Researcher: The target is a DUF4325 domain-containing protein from Leptospira, possibly a single domain of it. The binder is a nanobody. Numbering simply counts along each chain.

Target sequence: MTFKIFDHIGKSGLDSDKAVRFINEVVVPNSITSEEKIVLDFFGIHNVNSSFVNALFLNLFVKFGSEIVSNRLKVINCRSNIADIVEAGIDYSFERSKELIAT

Starting nanobody: QVQLVESGGGLVQAGGSLRLSCAASGFTGRIARMAWYRQAPGKEREWVAAIRTRGGTTRYADSVKGRFTISRDNAKNTVYLQMNSLKPEDTAVYYCNVREIDGSDILTPYWGQGTQVTVSA

A model of the two together, with the target as the first chain:
């Protein structure tokens, strides 16, 4: 299932509260009962900050667990200027989710 | 075809050292980061260390900070894990993990077959 971030966030991913609402209100309800890939489409996103990206992926991983990293998550249409920030956010959020679940 | 080849595992006494290697080949995109994970019997696989290819930033799990060092050889697409002051609780299968970015897509990472590390008391 493909989720177009632009439709919910607009061109700039700068607000972590919007990231949390997008995951909890759009992605989780439409994906929690499915085994399909979760595809996050960054088309039209011109910039992001680490706060937004970490909030986006941390909430996703906490809701779905470690399987989301290995089996279901795909990110498409990242502009070259944000791709490394987004990928780093995926890795950071996976590491943090394991720490939060363990406690 | 993508290949990850781990080596350097073995049996070592507590307090000893080992150096793991992982050679990556067959990628069509760019490697964004390389990492080590480990899995002890009856436990979930856990992250150990990671290094980013751009900037060379390293990160470590709290349980290994100060004892383990991750590094890479840019020319060879090879990541290393230097493990010092080894403890019996470090006994596990150690897995190489590599994520590539292919064009505008961030892909599901690749896993190696693992190398056994056994630390005797």
């Amino acid at each position: 299932m493909t989720f177009k971030i632009f439709d919910h966030i607009g061109k700039s991913g700068l607000d972590s509260d919007k990231a949390v609402r997008f995951i909890n209100e759009v992605v989780v309800p439409n994906s929690i009962t499915s085994e399909e890939k979760i595809v996050l489409d960054f088309f039209g996103i011109h910039n992001v900050n680490s706060s937004f990206v970490n909030a986006l992926f941390l909430n996703l991983f906490v809701k779905f667990g470690s399987e989301i990293v290995s089996n279901r998550l795909k990110v498409i249409n990242c502009r070259s200027n944000i791709a490394d920030i987004v990928e780093a956010g995926i890795d950071y959020s996976f590491e943090r989710s394991k720490e939060l679940i363990a406690t | 075809q993508v290949q990850l080849v781990e080596s350097g595992g073995g049996l070592v006494q507590a307090g000893g050292s080992l150096r793991l290697s992982c050679a990556a080949s067959g990628f069509t995109g760019r490697i964004a980061r390389m990492a080590w994970y480990r899995q002890a019997p009856g436990k979930e696989r856990e992250w150990v260390a990671a290094i980013r290819t751009r900037g060379g930033t390293t990160r470590y799990a709290d349980s290994v900070k100060g004892r383990f060092t991750i590094s890479r050889d840019n020319a060879k697409n090879t990541v290393y894990l230097q493990m010092n002051s080894l403890k019996p609780e470090d006994t596990a299968v150690y897995y190489c993990n590599v994520r590539e970015i292919d064009g505008s897509d961030i892909l599901t990472p690749y896993w190696g077959q693992g190398t056994q590390v056994t630390v005797s008391a």

What does the site look like?

Modeller: It is a strongly acidic helical face, with target Asp84, Glu87, Asp91 and Glu95, beside a strand edge around Val75. In the starting design, arginines in all three CDRs pair with the acids, while CDR3 residues Ile101 and Ile106 cover greasier ground. All structures and binding effects here are computed estimates that no experiment has tested.

Researcher: The starting design is the first baseline. What does R33Y + S104A do, one substitution in CDR1 and one in CDR3?

Modeller: This mutant is predicted to weaken binding, so the baseline stays. Arg33 packs on target Asp91 and forms a salt bridge with it; Ser104 packs on Asn77 and Cys78 and shares backbone hydrogen bonds with both. The mutant has no reliable modelled placement, so its new contacts are unknown. Losing a positive charge beside Asp91 may contribute, but the pair can't be separated.

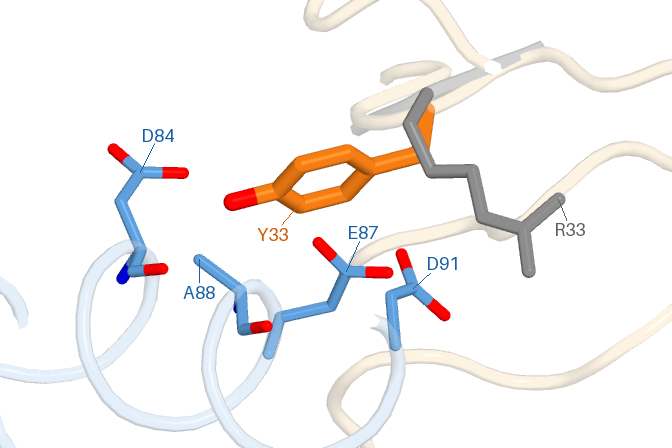
R33Y, with the old side chain in gray, the new one in orange and target residues Asp84, Glu87, Ala88 and Asp91 in blue, laid onto the earlier design's pose. In every panel, a dashed line is a polar contact in that particular model; only those that persist from model to model count as bonds in the text.

Researcher: Next, I106Y + T108G, both in CDR3?

Modeller: It ranks much lower as a predicted binder, and the baseline is kept. Ile106 packs on target Val75, Val86 and Glu87, and its backbone hydrogen-bonds with Val75's. Thr108 makes only slight contact with the target. The model gives no trustworthy pose for the mutant. Perhaps the larger, more polar tyrosine fits the Ile106 position poorly, though the glycine could also matter.

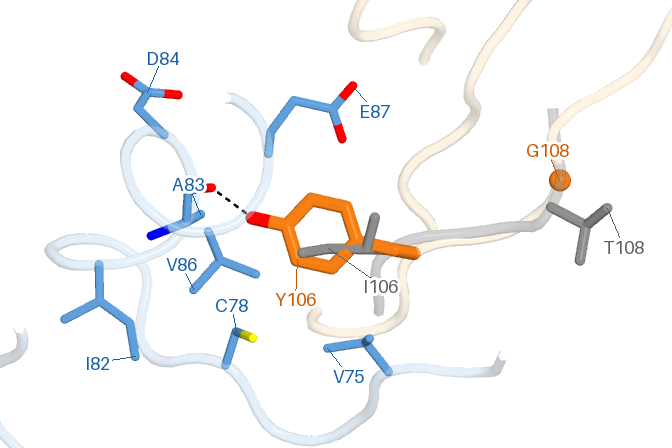
I106Y and T108G near target residues Val75, Cys78, Ile82, Ala83, Asp84, Val86 and Glu87.

Researcher: And A32G + R59S, in CDR1 and CDR2?

Modeller: A poorer predicted binder; the baseline doesn't change. Ala32 packs on target Glu87, while Arg59 packs on Tyr92 and forms a salt bridge with Glu95. What replaces those contacts is unclear, because the predicted placement is unreliable. Serine has no charge to offer Glu95, a likely part of the loss, but the effect of the glycine isn't isolated.

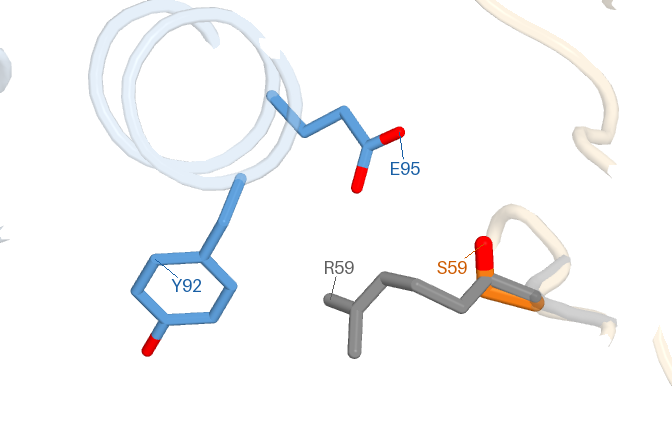
R59S near target residues Tyr92 and Glu95, laid onto the earlier design's pose.

Researcher: R52S in CDR2, on its own?

Modeller: The substitution is predicted to destabilize the complex, and it isn't carried forward. Arg52 forms salt bridges with target Glu87 and Asp91 and packs on Ala88. No dependable pose shows what Ser52 does instead. Since this is a single substitution, the loss belongs to it; the likely reason is that a short, neutral side chain can't answer two acids.

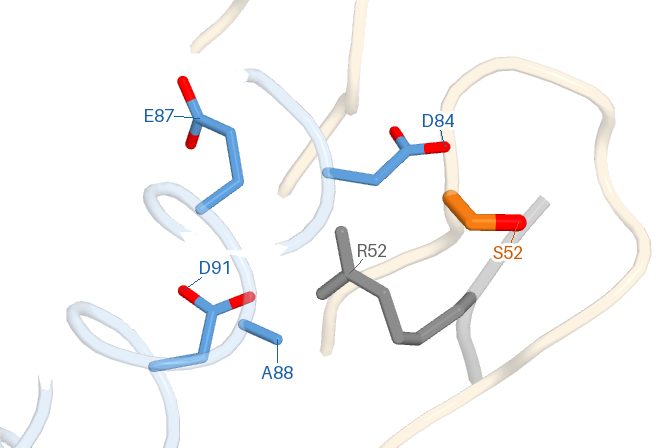
R52S near target residues Asp84, Glu87, Ala88 and Asp91.

Researcher: D105E + T108P, both in CDR3?

Modeller: Binding is predicted to strengthen greatly, and this mutant becomes the baseline. Asp105 packs only on target Ile76; Glu105 packs on Ile76 and Lys74 and adds a salt bridge with Lys74. Pro108 now packs on Lys74, where Thr108 makes only slight contact. Elsewhere, Arg45 gains a backbone hydrogen bond to Lys98, and Trp111 one to Asn71. Glutamate's extra length may help it meet the lysine, but the two substitutions share the credit.

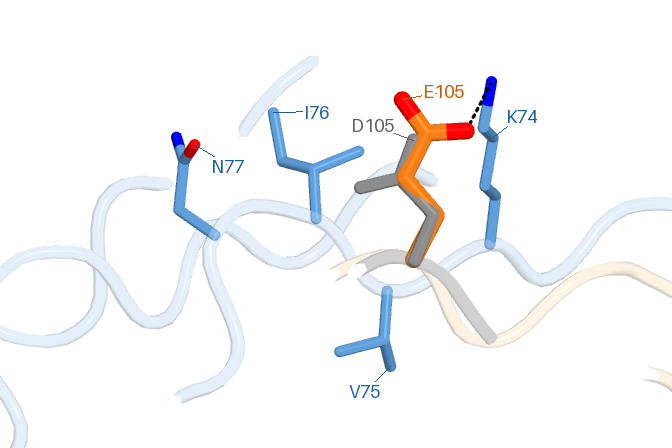
D105E near target residues Lys74, Val75, Ile76 and Asn77.

Researcher: On that new baseline, A50S + S104A, in CDR2 and CDR3?

Modeller: The modelled interface improves, and the baseline moves to this mutant. Ala50 has little contact with target Glu95, whereas Ser50 hydrogen-bonds to it. Ala104 keeps what Ser104 has: backbone hydrogen bonds with Asn77 and Cys78, and packing on Asn77. Arg99 loses its salt bridge with Glu87. The new polar contact is a plausible source of the gain, though the pair is untested separately.

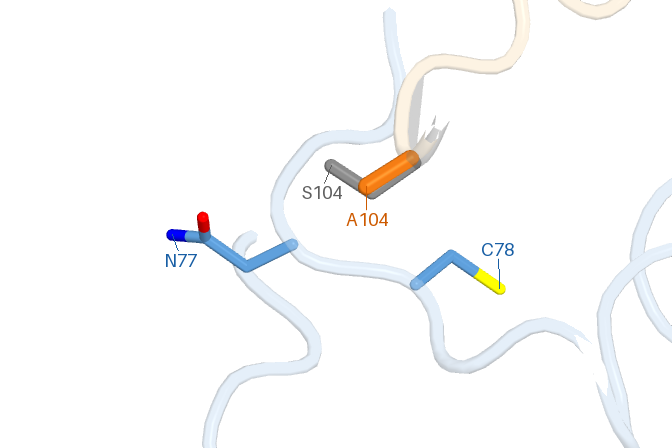
S104A near target residues Asn77 and Cys78.

Researcher: R54H + R59W, both in CDR2?

Modeller: It ranks far lower, so the baseline holds. Arg54 has a salt bridge with target Asp84; Arg59 has one with Glu95 and packs on Tyr92. Neither His54 nor Trp59 keeps a steady contact with the target. Trp47 also loses its hydrogen bond to Glu95, while Arg99 regains its salt bridge with Glu87. Giving up positive charge opposite two acids probably hurts, but the shares can't be divided.

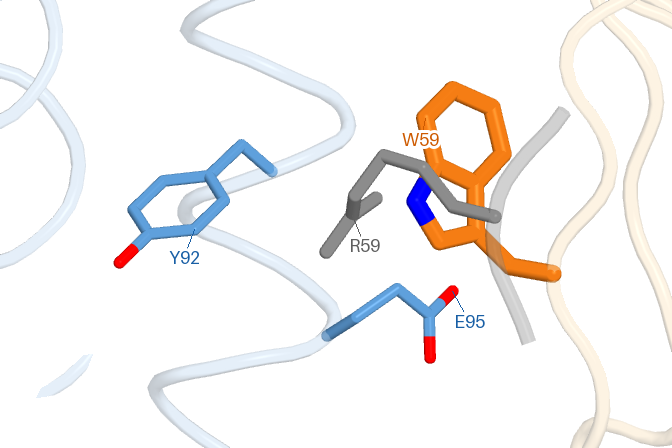
R59W near target residues Tyr92 and Glu95.

Researcher: E105V in CDR3?

Modeller: It ranks about level with the baseline, which stays in place. Glu105 packs on target Lys74 and Ile76 and forms a salt bridge with Lys74. Val105 keeps the packing and loses the salt bridge. Packing by a modest, greasy side chain seems to make up for the missing charge here.

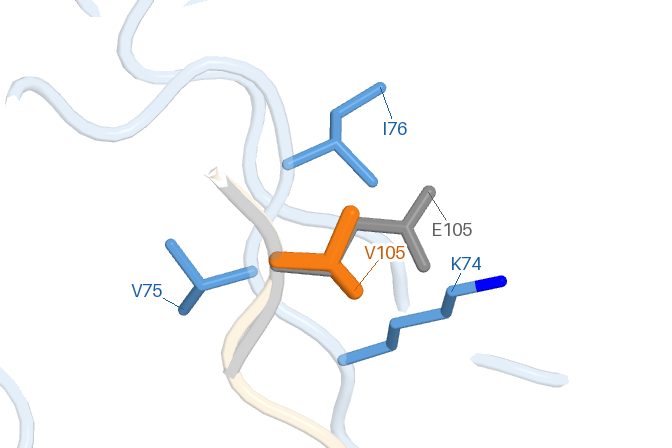
E105V near target residues Lys74, Val75 and Ile76.

Researcher: I101V, also in CDR3?

Modeller: This small trim is predicted to weaken binding severely; the baseline remains. Ile101 packs on target Ala83 and Glu87, but Val101 reaches only Glu87. Arg30's salt bridge with Asp84, Ala32's packing on Glu87 and Trp47's hydrogen bond to Glu95 all disappear. New packing by Arg33 on Glu95, Trp47 on Glu99 and Arg52 on Glu87 doesn't compensate. The shorter side chain probably fills the space by Ala83 less well.

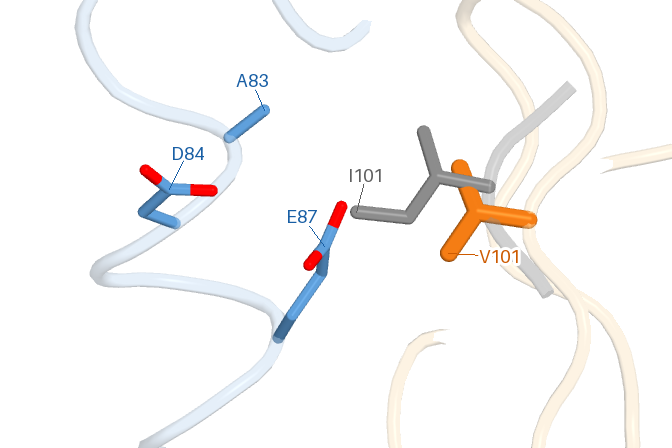
I101V near target residues Ala83, Asp84 and Glu87.

Researcher: R33H + I106L, in CDR1 and CDR3?

Modeller: A much poorer predicted binder, and it is set aside. In the baseline, Arg33 packs on target Asp91 and forms salt bridges with Asp91 and Glu95. Ile106 packs on Val75, Val86 and Glu87 and keeps its backbone pairing with Val75. The mutant's pose is too uncertain to read. Leucine is as greasy as isoleucine, so if it contributes, shape rather than polarity may be the issue; the histidine is equally suspect.

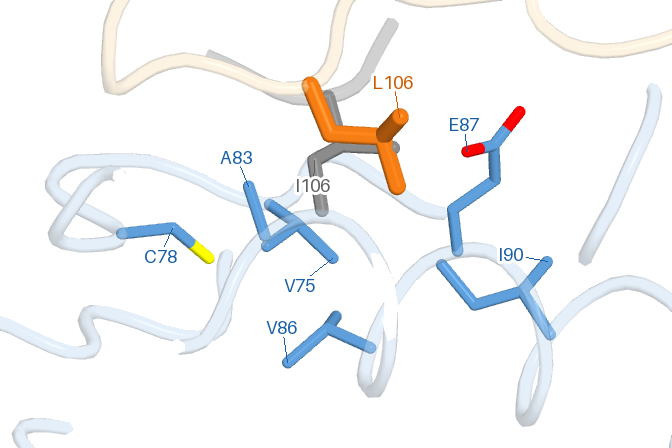
I106L near target residues Val75, Cys78, Ala83, Val86, Glu87 and Ile90.

Researcher: R99L + L107F, both in CDR3?

Modeller: The complex is predicted to be strongly destabilized, leaving the baseline as it is. Arg99 packs on target Glu87 and forms a salt bridge with Asp91; Leu107 only grazes Leu73 and Lys74. The replacements have no well-defined modelled contacts. Leucine removes the charge facing Asp91, a reasonable suspect, but the phenylalanine's part is unknown.

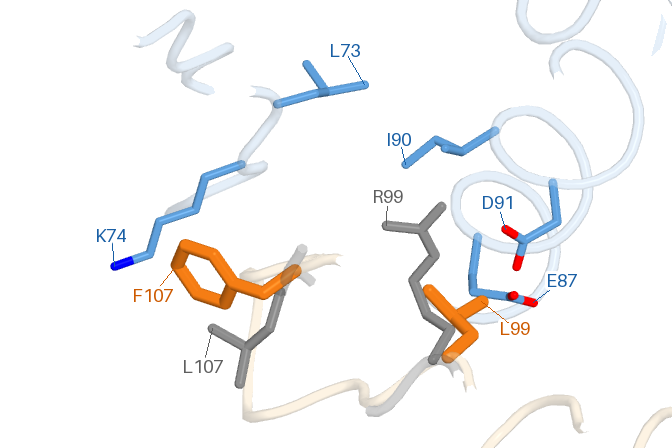
R99L and L107F near target residues Leu73, Lys74, Glu87, Ile90 and Asp91, laid onto the earlier design's pose.

Researcher: Back to position 105: E105W?

Modeller: It ranks lower than the baseline, which is retained. Trp105 still packs on target Lys74 and Ile76, as Glu105 does, but has no salt bridge with Lys74. Val105 lacks that salt bridge too and holds level, so the missing charge alone doesn't explain the drop. Tryptophan's bulk may be the difference.

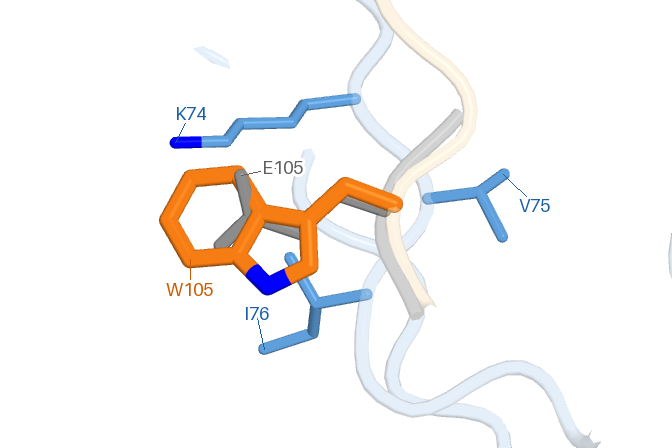
E105W near target residues Lys74, Val75 and Ile76.

Researcher: L107M + P108Y, side by side in CDR3?

Modeller: Predicted binding falls sharply, and the baseline survives. Leu107 lightly touches target Leu73 and Lys74; Pro108 lightly touches Ser70, Asn71, Leu73 and Lys74. Such slight contacts don't explain so large a loss, and the mutant's own pose can't be relied on. Losing proline's rigidity may matter, but neither substitution is tested alone.

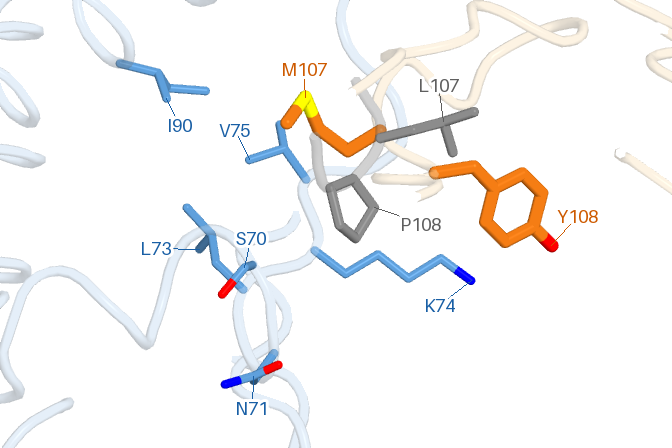
L107M and P108Y near target residues Ser70, Asn71, Leu73, Lys74, Val75 and Ile90.

Researcher: R33Y in CDR1, this time alone?

Modeller: Here it is a better predicted binder, and it becomes the baseline. Arg33 packs on target Asp91 and has salt bridges with Asp91 and Glu95. Tyr33 packs on both acids and hydrogen-bonds to Glu95. Elsewhere, Glu44 packs on the target's Ile101, Arg45 forms a salt bridge with Glu67, and Trp47 packs on Glu99, while Arg99 no longer packs on Glu87. An aromatic ring with a polar end may suit this spot. Why the same substitution ranks lower beside S104A in the starting design is not clear from the contacts.

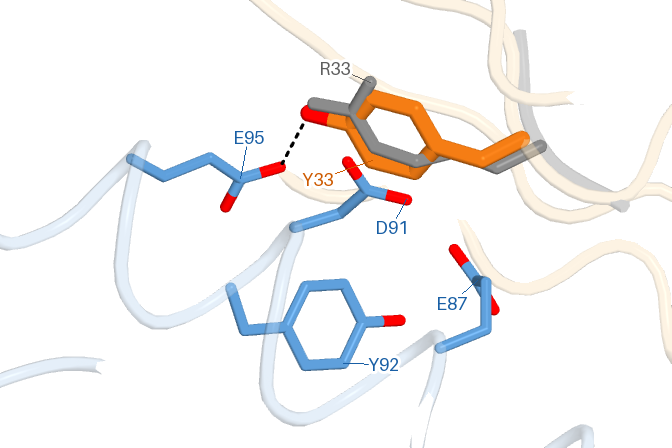
R33Y near target residues Glu87, Asp91, Tyr92 and Glu95.

Researcher: Y33W + I106E, in CDR1 and CDR3?

Modeller: It ranks far below the baseline, which is unchanged. Tyr33 gives up its packing on target Asp91 and Glu95 and its hydrogen bond to Glu95; Ile106 gives up its place against Val75, Val86 and Glu87. No confident model shows what follows. Putting a negative charge near Glu87 is likely unfavorable, though the tryptophan may also cost something.

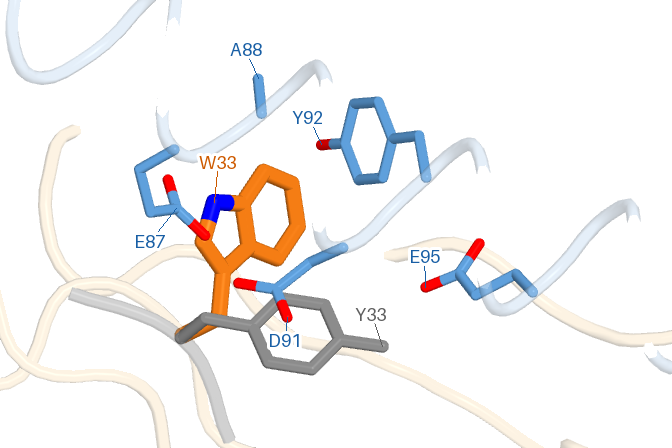
Y33W near target residues Glu87, Ala88, Asp91, Tyr92 and Glu95, laid onto the earlier design's pose.

Researcher: R59S + I106L, in CDR2 and CDR3?

Modeller: The modelled interface deteriorates badly, so nothing is carried forward. Arg59 packs on target Tyr92 and pairs with Glu95; Ile106 packs on Val75, Val86 and Glu87. The replacements can't be placed with confidence. Loss of charge opposite Glu95 is one probable cause, but leucine's share stays open.

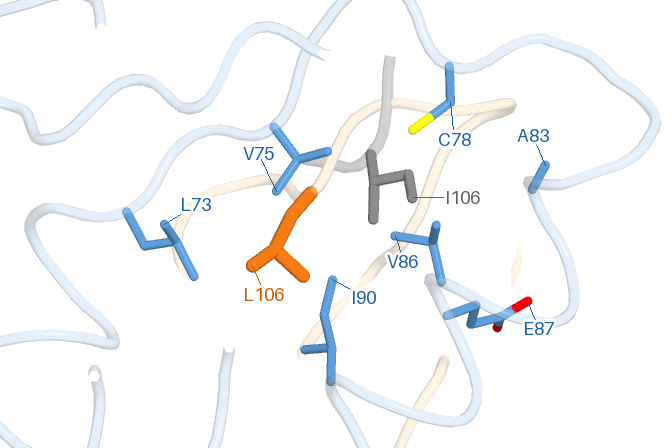
I106L near target residues Leu73, Val75, Cys78, Ala83, Val86, Glu87 and Ile90.

Researcher: R99M in CDR3, alone?

Modeller: This single substitution is predicted to weaken binding greatly, and the baseline stands. Arg99 packs on target Asp91 and forms a salt bridge with it; Met99 has no reliable pose. Methionine is long but uncharged, so the positive charge is probably what matters.

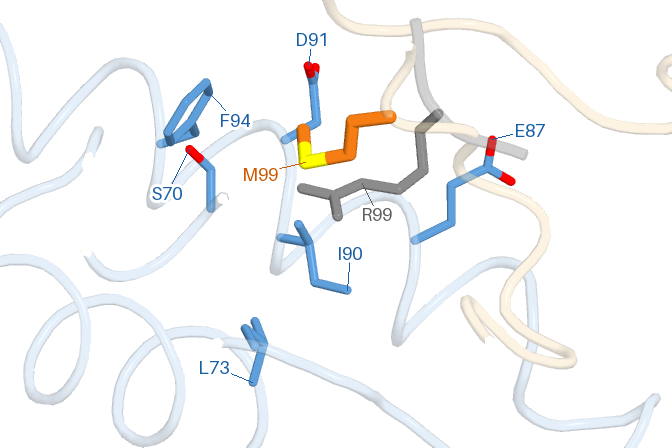
R99M near target residues Ser70, Leu73, Glu87, Ile90, Asp91 and Phe94.

Researcher: A32Q + R54K, in CDR1 and CDR2?

Modeller: A far poorer predicted binder, and the baseline isn't replaced. Ala32 packs on target Glu87, and Arg54 has a salt bridge with Asp84. The new contacts are unresolved. Lysine keeps the positive charge, so charge loss can't be the explanation; glutamine's extra size may be a problem, but that is unproven.

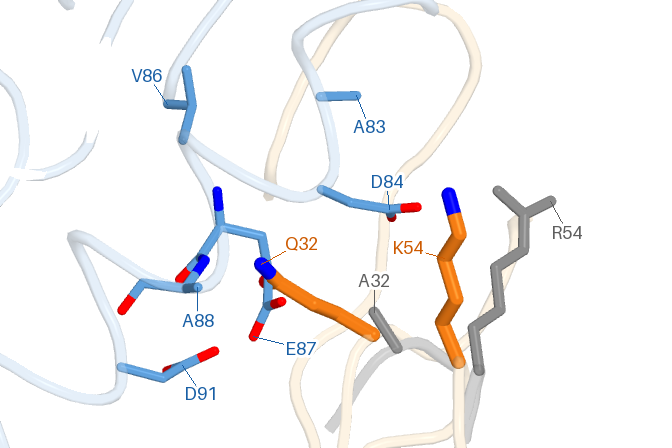
A32Q and R54K near target residues Ala83, Asp84, Val86, Glu87, Ala88 and Asp91, laid onto the earlier design's pose.

Researcher: Which design is best overall?

Modeller: The baseline set by R33Y alone. It differs from the start by R33Y, A50S, S104A, D105E and T108P, and is predicted to bind far more strongly than the starting design.

Best design: QVQLVESGGGLVQAGGSLRLSCAASGFTGRIAYMAWYRQAPGKEREWVASIRTRGGTTRYADSVKGRFTISRDNAKNTVYLQMNSLKPEDTAVYYCNVREIDGAEILPPYWGQGTQVTVSA

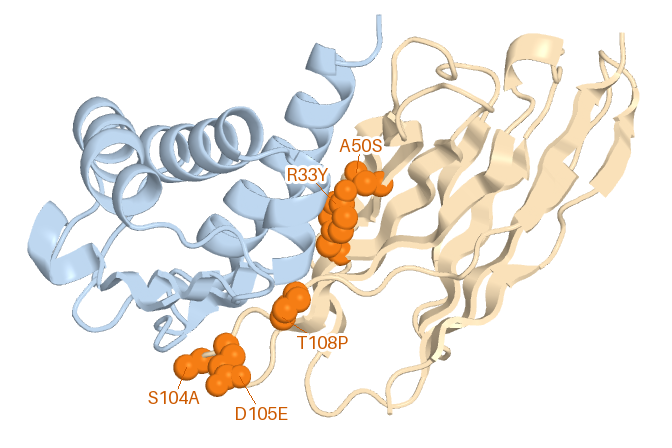
The whole complex, with the target in pale blue, the binder in pale orange and the side chains that differ from the start as orange spheres.

Researcher: So what does this target want from a binder?

Modeller: The predictions favor positive charge against the acidic helices. Arg52 and Arg99 have the clearest support, since neutral replacements tested alone rank lower. Arg54 and Arg59 also look worth keeping, facing target Asp84 and Glu95, but their substitutions always come in pairs. Position 33 can be tyrosine, although its benefit depends on the background, and a serine at 50 may add a polar contact to Glu95.

In CDR3, Ile101 should stay: even valine costs a lot. Ile106 is probably best kept against Val75 and Val86, as tyrosine, leucine and glutamate all appear in losing mutants, though never alone. Position 105 accepts glutamate or valine against Lys74 and Ile76, but not bulky tryptophan. Alanine at 104 can keep the backbone pairing with Asn77 and Cys78. Proline at 108 is promising, yet its gain is shared with Glu105.

The things to avoid are neutral side chains in place of Arg52 or Arg99, a trimmed Ile101 and, more tentatively, changes at Ala32 or Leu107, which appear only in losing pairs.